Side-chain changes in a nanobody against a response regulator

A tyrosine flanked by arginines stands out on one helix of the target, a DNA-binding response regulator from Actinomycetota. The site also includes nearby helices and a loop rich in small residues. Every structure and binding effect described here is computed, not measured.

Target sequence: MTSLVIASAATLVHVGLSATLGAAPDLVLVGTASTGAQARTLVADLDPDLVLIESHLYDEDPLALAAGLRQDAPHRGVVLIGAGDGQQTVAALEAGLSAYLPSSATVEMLLATIRHAAVAPGSFTAPDLARALRSRYQERQTLSPREGEVLRHLRTGASLSHIAQTLLVSESTVKTYVSRVYDKLGVHDRTQALAAAARVGLL

Starting nanobody: EVQLVESGGGLVQAGGSLRLFCAASGFTISGDDVAWLRQAPGKRREWVALIEDDGDSFYADSVKDRFTISRDNAKNTVSLQMNSLKPEDTAIYFCARILGGRISLWGQGTQVTVSS

Modelled complex:
């Protein structure tokens, strides 16, 4: 039996997680908190095996709360749920958390992650972890003004020839900028480029 | 039986170089992403470098242009060449296998100490 505390300011998150955990007989929800202060009190009082923190807290930074709770007890698993962005994924890894999951994670992924974090709190789980590490490197690669313009036009669905007309350059020049944008984002096509740019806040 | 073993750590003077190795046993590392992380006493662990299964490599800002990660699939190893070492690089260095979005395996770590 694995005891859990949930921390989130969002009522629907509490309801959804409570229902999901209620269907798992090995997992026992022992408390819920709507603030970081409440979470700290519950964790001190109940000493749960795992704390599940949703990144929507108003009174303090959820990552700082999670890091502190993990540091206070090496046996405690701490899982953070957030937007799934690469920056937070790497920050969660470096803070010593047990996992970072997007709110869009499947129930199967959530339960597997909770179970693993409970038995191996010093490990780390996050979808696309290698991509998150790669993206942190690529965020240092500042797009030139022209590369930024090309990326914005790619978002609109414009063809390369249309982009060339709009920017008053040759199509060959647009292809060069697209290649540089793809290289800096670590991707190989438009769909991947738009997804990668959105994850790192370039769009 | 399934494990990663780091080696090559030691004491080196600032400005020096050191090469770390991460040897896989009980599995073949060639299809996996591998990261190096480090942790100094009393500090949070820090991601250092990543090598993807296709050989592309990526680095933390603090080590970029000084460290090089590479793999040797024939020897079932990943290595970290560390040049221009600074006292701030002093840490225990761990390699980590990334599989399915998880660090599925950690090494025990190898100590690197950079004296001024």
């Amino acid at each position: 039996m694995t005891s859990l505390v949930i921390a989130s300011a969002a009522t629907l998150v509490h309801v959804g997680l409570s229902a999901t955990l209620g269907a798992a007989p090995d997992l026992v929800l022992v408390g819920t908190a709507s603030t970081g202060a409440q979470a700290r009190t519950l964790v001190a009082d109940l000493d749960p095996d795992l704390v599940l923190i949703e990144s929507h807290l108003y009174d303090e930074d959820p990552l700082a709360l999670a890091a502190g709770l993990r540091q206070d007890a090496p046996h405690r698993g701490v899982v953070l749920i957030g937007a799934g962005d690469g920056q937070q994924t790497v920050a969660a890894l470096e803070a010593g958390l047990s996992a970072y999951l997007p709110s869009s994670a499947t129930v199967e992924m959530l339960l597997a992650t909770i179970r693993h974090a409970a038995v191996a709190p010093g490990s780390f789980t996050a979808p696309d972890l290698a991509r998150a590490l790669r993206s942190r490197y690529q965020e240092r690669q500042t797009l030139s003004p022209r590369e930024g313009e090309v990326l914005r036009h790619l978002r609109t669905g414009a063809s390369l020839s249309h982009i060339a007309q709009t920017l008053l350059v040759s199509e060959s020049t647009v292809k060069t900028y697209v290649s540089r944008v793809y290289d800096k984002l670590g991707v190989h096509d438009r769909t991947q480029a738009l997804a990668a740019a959105a994850r790192v806040g370039l769009l | 039986e399934v494990q990663l073993v780091e080696s090559g750590g030691g004491l080196v003077q600032a400005g020096g170089s050191l090469r770390l190795f991460c040897a896989a046993s009980g599995f073949t590392i060639s299809g996996d992403d591998v990261a190096w992380l480090r942790q100094a006493p009393g500090k949070r662990r820090e991601w250092v470098a990543l090598i993807e299964d296709d050989g592309d490599s990526f680095y933390a800002d603090s080590v970029k242009d000084r460290f090089t990660i590479s793999r040797d699939n024939a020897k079932n190893t990943v290595s970290l060449q560390m040049n221009s070492l600074k006292p701030e690089d002093t840490a225990i260095y761990f390699c980590a296998r990334i599989l399915g979005g998880r660090i599925s395996l950690w090494g025990q770590g190898t100590q690197v100490t950079v004296s001024s």

Numbering runs sequentially along each chain and follows no antibody scheme. Changes are always in the binder. Each mutant is built on and compared with the reference, the best design so far, which is initially the starting nanobody.

1. Problem: Do F to N at position 58 and R to W at position 102 compromise predicted binding? Solution: Yes, severely. In the reference, F58 in CDR2 rests against target R134 and Y137, and R102 in CDR3 against target H116 and T125. The mutant cannot be placed reliably on the target, so its contacts are unknown and neither change can be singled out.

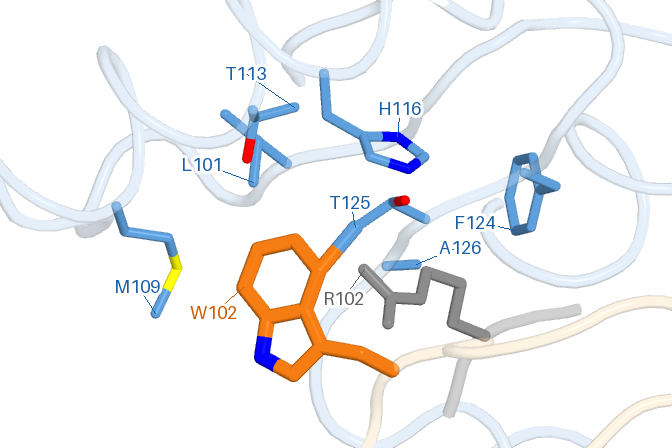
R to W at position 102 near target H116, F124 and T125, with the old side chain gray, the new one orange and target residues blue. Here and below, any dashes link polar atoms that lie close in one sampled model; only those that persist from model to model count as bonds in the text.

2. Problem: Say we introduce E to K at position 52 and Y to N at position 59, both in CDR2. Is a gain, a loss or no real change in binding predicted? Solution: A large loss. E52 forms a salt bridge with target R134, while Y59 only grazes target Y137. Lysine would plausibly repel that arginine, but no dependable model of the complex emerges to confirm it.

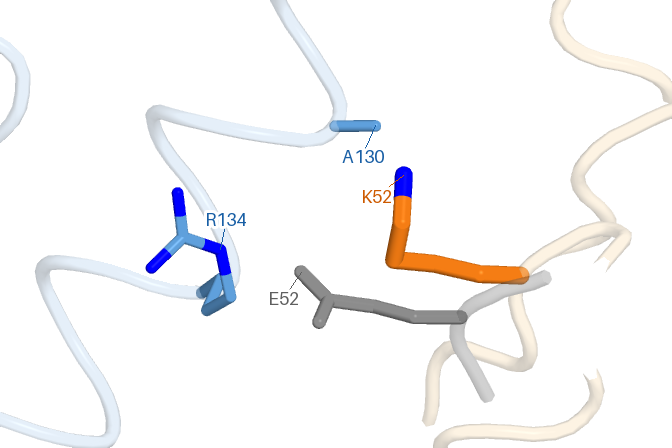
E to K at position 52, with target A130 and R134.

3. Problem: Should Y to D at position 59 with I to M at position 103 be a priority to make? Solution: Yes, predicted binding rises greatly, and this mutant becomes the reference. D59 pairs its charge with target R140 and adds a backbone hydrogen bond to it. In CDR3, M103 keeps isoleucine's backbone bond to target F124 and contact with L129, and also reaches L93. Framework R45 gains hydrogen bonds to the target backbone. Either change could contribute.

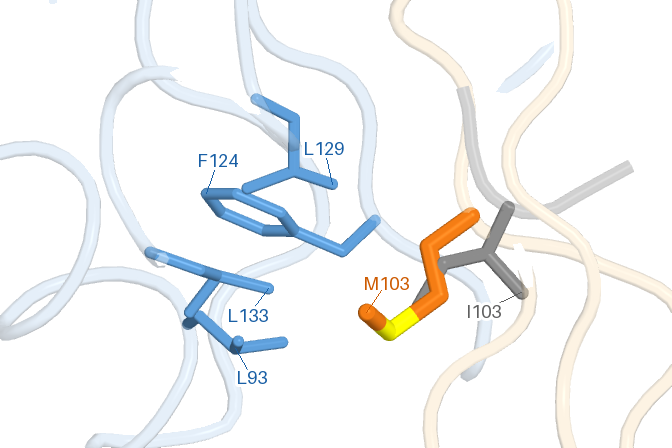
I to M at position 103 among target L93, F124, L129 and L133.

4. Problem: Is binding expected to suffer from L to M at position 50 and E to H at position 52? Solution: Yes, it suffers. In CDR2, L50 covers target A130 and L133, whereas M50 meets only A130. H52 loses the salt bridge and hardly reaches target R134. Binder D56 takes up pairing with that arginine, apparently without making up for the losses.

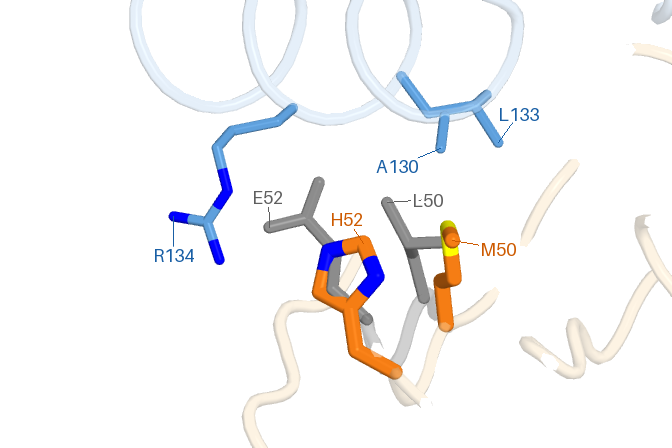
L to M at position 50 and E to H at position 52, beside target A130, L133 and R134.

5. Problem: Say CDR3 receives G to M at position 101 and S to E at position 104. Gain, loss or no real change in modelled binding? Solution: A gain, giving a new reference. G101 offers only a backbone hydrogen bond to target A126. M101 keeps it and lays a flexible, nonpolar side chain across target M109, T125, A126 and P127. That packing is the likelier cause, since neither serine nor glutamate at 104 makes lasting contact here.

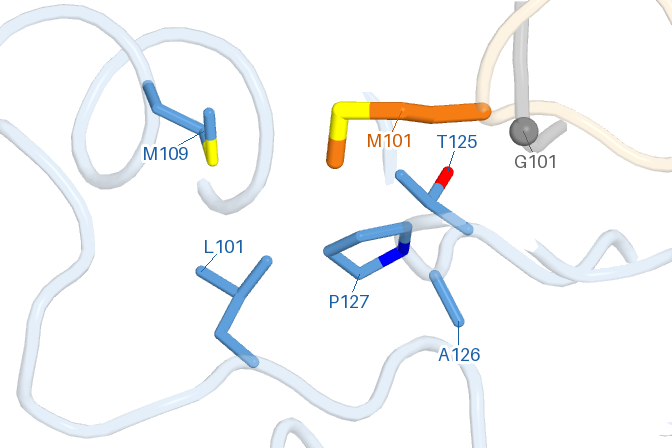
G to M at position 101, with target M109, T125, A126 and P127.

6. Problem: Should I prioritize D to Y at position 59 with M to S at position 101? Solution: No, predicted binding falls. Y59 leans on target Y137 but gives up the salt bridge and backbone bond to R140. S101 retains the backbone bond to target A126, yet seems too short to replace methionine's packing. Both losses probably matter.

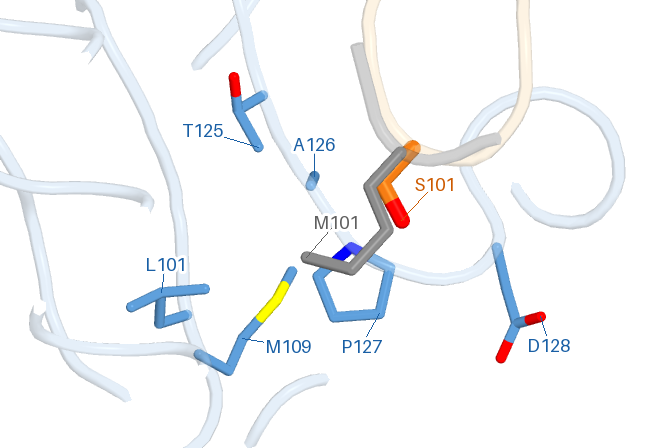
M to S at position 101, near target M109, T125, A126 and P127.

7. Problem: Do F to W at position 58 and M to R at position 103 compromise computed binding? Solution: Yes, by a wide margin. W58 still meets target R134 and Y137. R103, however, abandons target L93, F124 and L129, backbone bond included, and merely brushes H116. Framework W47 also loses its bond to target E94. A charge probably suits this hydrophobic patch poorly, though the larger ring may share responsibility.

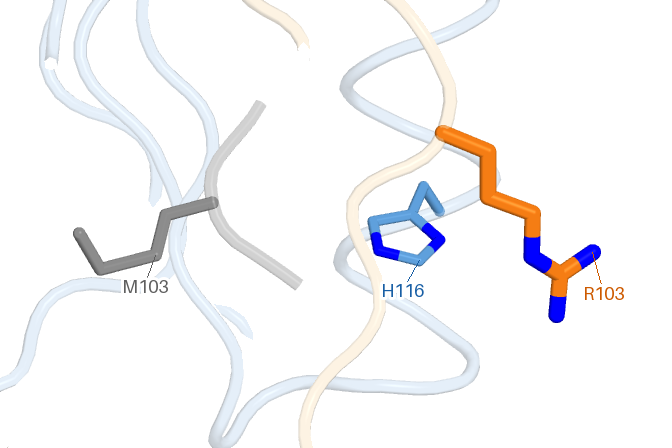
M to R at position 103 near target H116, with the old binder overlaid on the new pose.

8. Problem: Suppose we combine E to Y at position 52 with R to E at position 102. Gain, loss or no real change in predicted binding? Solution: A large loss. The mutant removes the acid paired with target R134 and reverses the charge beside target H116 and T125. Its position on the target is too uncertain to show which matters more.

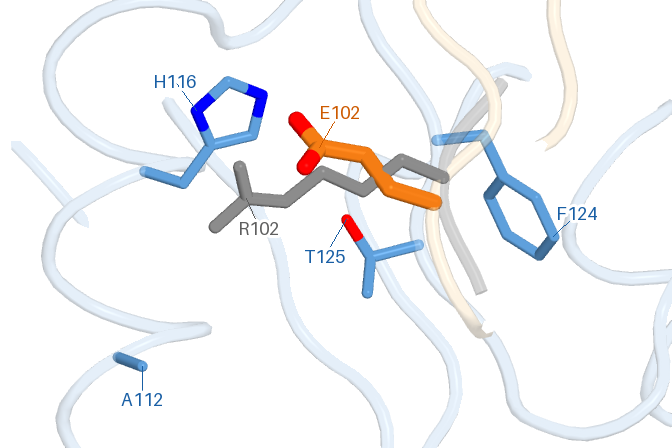
R to E at position 102, with target H116, F124 and T125.

9. Problem: Does F to L at position 58 with D to W at position 59 deserve priority? Solution: No, binding is expected to drop sharply. L58 preserves phenylalanine's contacts with target R134 and Y137. W59, like tyrosine, settles against target Y137 and forfeits R140, and binder A60 loses its backbone bond to that arginine too. An aromatic ring appears to be a poor substitute for the ion pair.

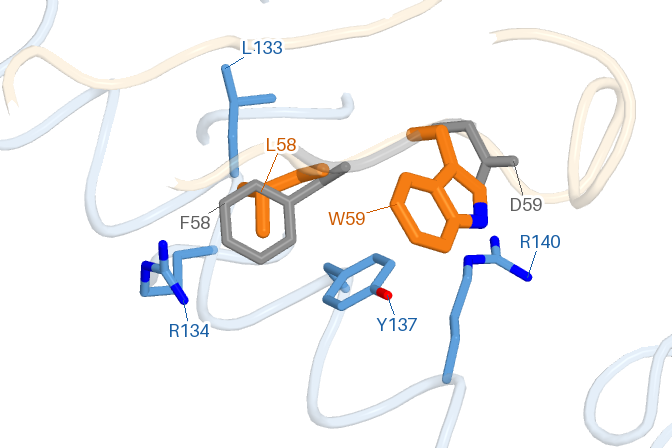
F to L at position 58 and D to W at position 59, with target R134, Y137 and R140.

10. Problem: Do D to N at position 33 and M to R at position 101 compromise modelled binding? Solution: Yes, they weaken it. In CDR1, N33 makes only glancing contact with target A130, where D33 sits snugly. R101 keeps the backbone bond and reaches target M109 and P127, but no longer packs against T125 or A126. Arginine's stem may only partly mimic methionine.

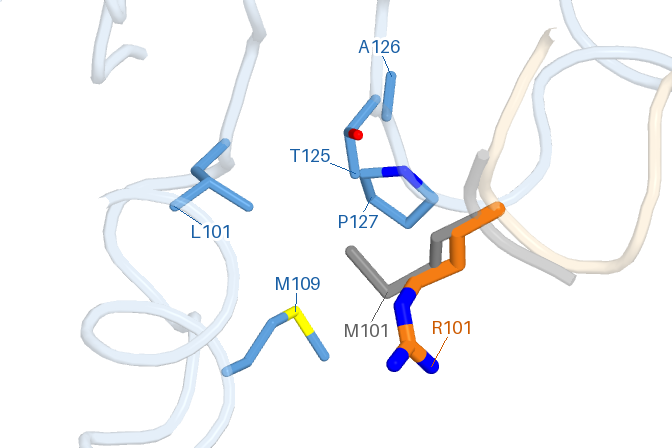
M to R at position 101, beside target M109, T125, A126 and P127.

11. Problem: Say we make M to S at position 101 and M to I at position 103. Gain, loss or no real change in computed binding? Solution: A large loss. Both backbone bonds survive, but S101 sheds all of methionine's packing. I103 keeps target L129 while losing side-chain contact with L93 and F124. Backbone pairing alone seems unable to make up for the uncovered surface.

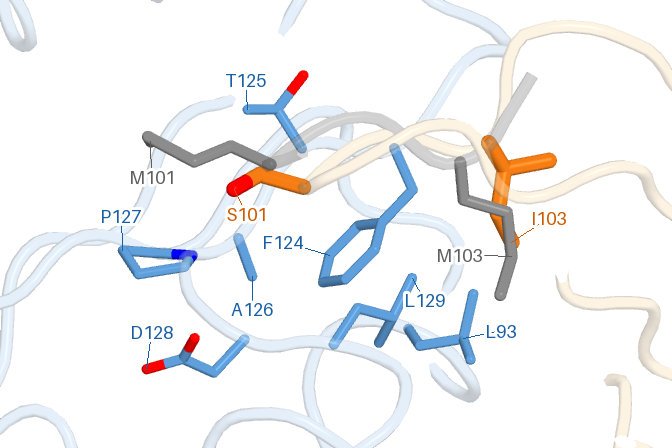
M to S at position 101 and M to I at position 103, with target L93 and the stretch from F124 to L129.

12. Problem: Should I prioritize F to W at position 58 with M to I at position 101? Solution: No, predicted binding falls steeply. W58 holds target R134 but this time loses Y137. I101 retains methionine's contacts except for target M109. Being nonpolar may not be enough at 101 without reach, although the bulkier W58 could also explain the drop.

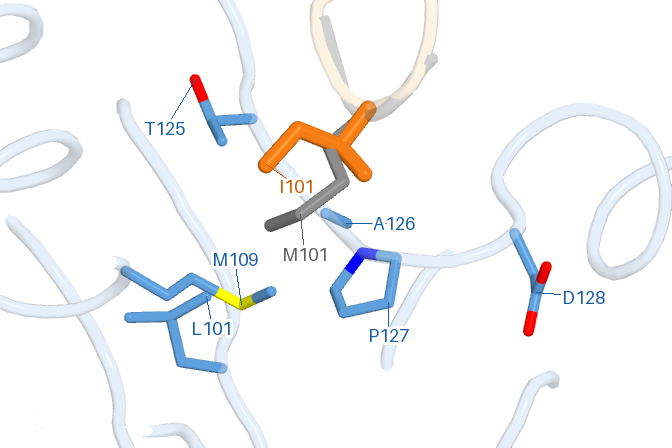
M to I at position 101, near target M109, T125, A126 and P127.

13. Problem: Are I to W at position 98 and R to H at position 102 predicted to compromise binding? Solution: Yes, greatly. In CDR3, I98 touches target L129 and A130, but W98 only L129. H102 keeps arginine's partners, target H116 and T125. Binder D33, E52 and M101 each lose some packing, which suggests that tryptophan's bulk may unsettle the fit.

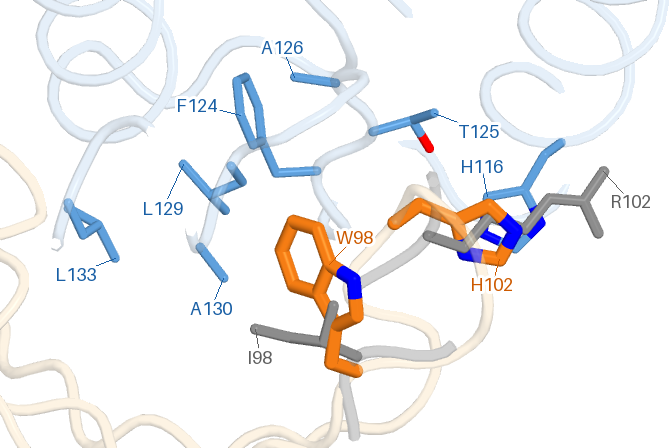
I to W at position 98 and R to H at position 102, with target H116, T125, L129 and A130.

14. Problem: Say CDR3 receives L to Q at position 99 and M to I at position 103. Gain, loss or no real change in expected binding? Solution: A gain, and this mutant becomes the reference. Neither residue at 99 holds a lasting contact, and I103 again gives up packing with target L93 and F124, so their own contacts do not explain it. Nearby, binder R102 now hydrogen-bonds to target T125, binder E104 bonds to target H116, and framework W106 covers target L93. The loop may be seated better.

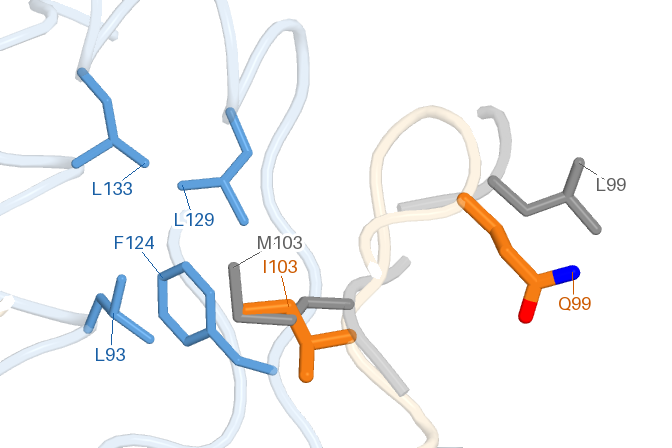
M to I at position 103 and L to Q at position 99, with target L93, F124 and L129.

15. Problem: Should D to N at position 33 with I to F at position 103 take priority? Solution: No, predicted binding falls greatly. Both residues at 33 only skim target A130. F103 keeps isoleucine's contacts and adds packing with target L93 and F124, but the hydrogen bonds from binder R102 and E104 disappear, as does the contact of binder W106 with target L93. The rigid ring may crowd its neighbors.

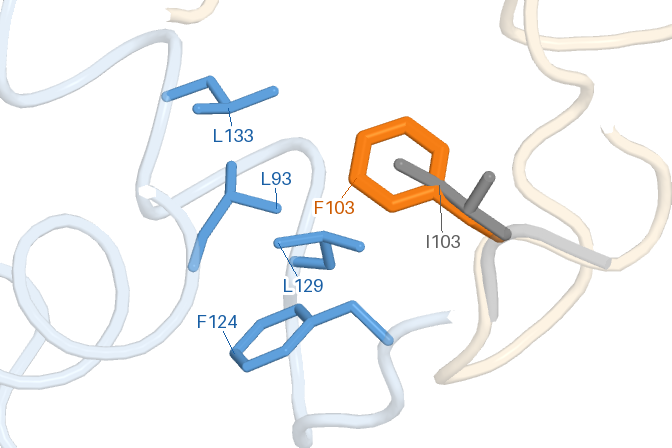
I to F at position 103 among target L93, F124, L129 and L133.

Mutant 14 is the best overall, with a confidently modelled interface and far better predicted binding than the start. It carries Y to D at position 59, L to Q at position 99, G to M at position 101 and S to E at position 104, with position 103 back at isoleucine.

Final nanobody: EVQLVESGGGLVQAGGSLRLFCAASGFTISGDDVAWLRQAPGKRREWVALIEDDGDSFDADSVKDRFTISRDNAKNTVSLQMNSLKPEDTAIYFCARIQGMRIELWGQGTQVTVSS

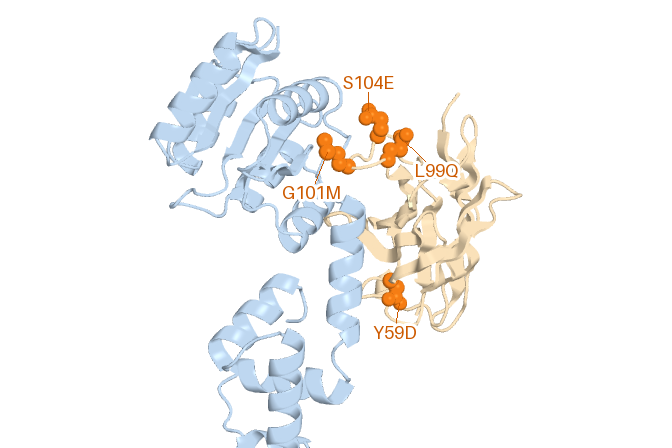
The final complex, with the target pale blue, the binder pale orange and side chains that differ from the start as orange spheres.

Along the target's arginine-rich helix, the predictions favor binder acids: E52 facing R134, and D59 and D61 facing R140. Binder F58 lies against target R134 and Y137, and binder L50 covers target A130 and L133. Framework L37, R45, W47 and W106, none of them varied, hold the target around L93 and E94.

In CDR3, the predictions favor backbone pairing with target F124 and A126, a long, flexible, nonpolar M101 reaching target M109, and medium aliphatic side chains at 98 and 103 against target L129. Binder R102 and E104 supply hydrogen bonds to target T125 and H116, while Q99 accompanies a gain without steady contact.

Because changes come in pairs, each preference is an inference. The predictions weigh against removing the acids at 33, 52 or 59, replacing L50, F58 or R102, putting a short, branched or charged side chain at 101, and placing a large ring at 98 or a ring or charge at 103.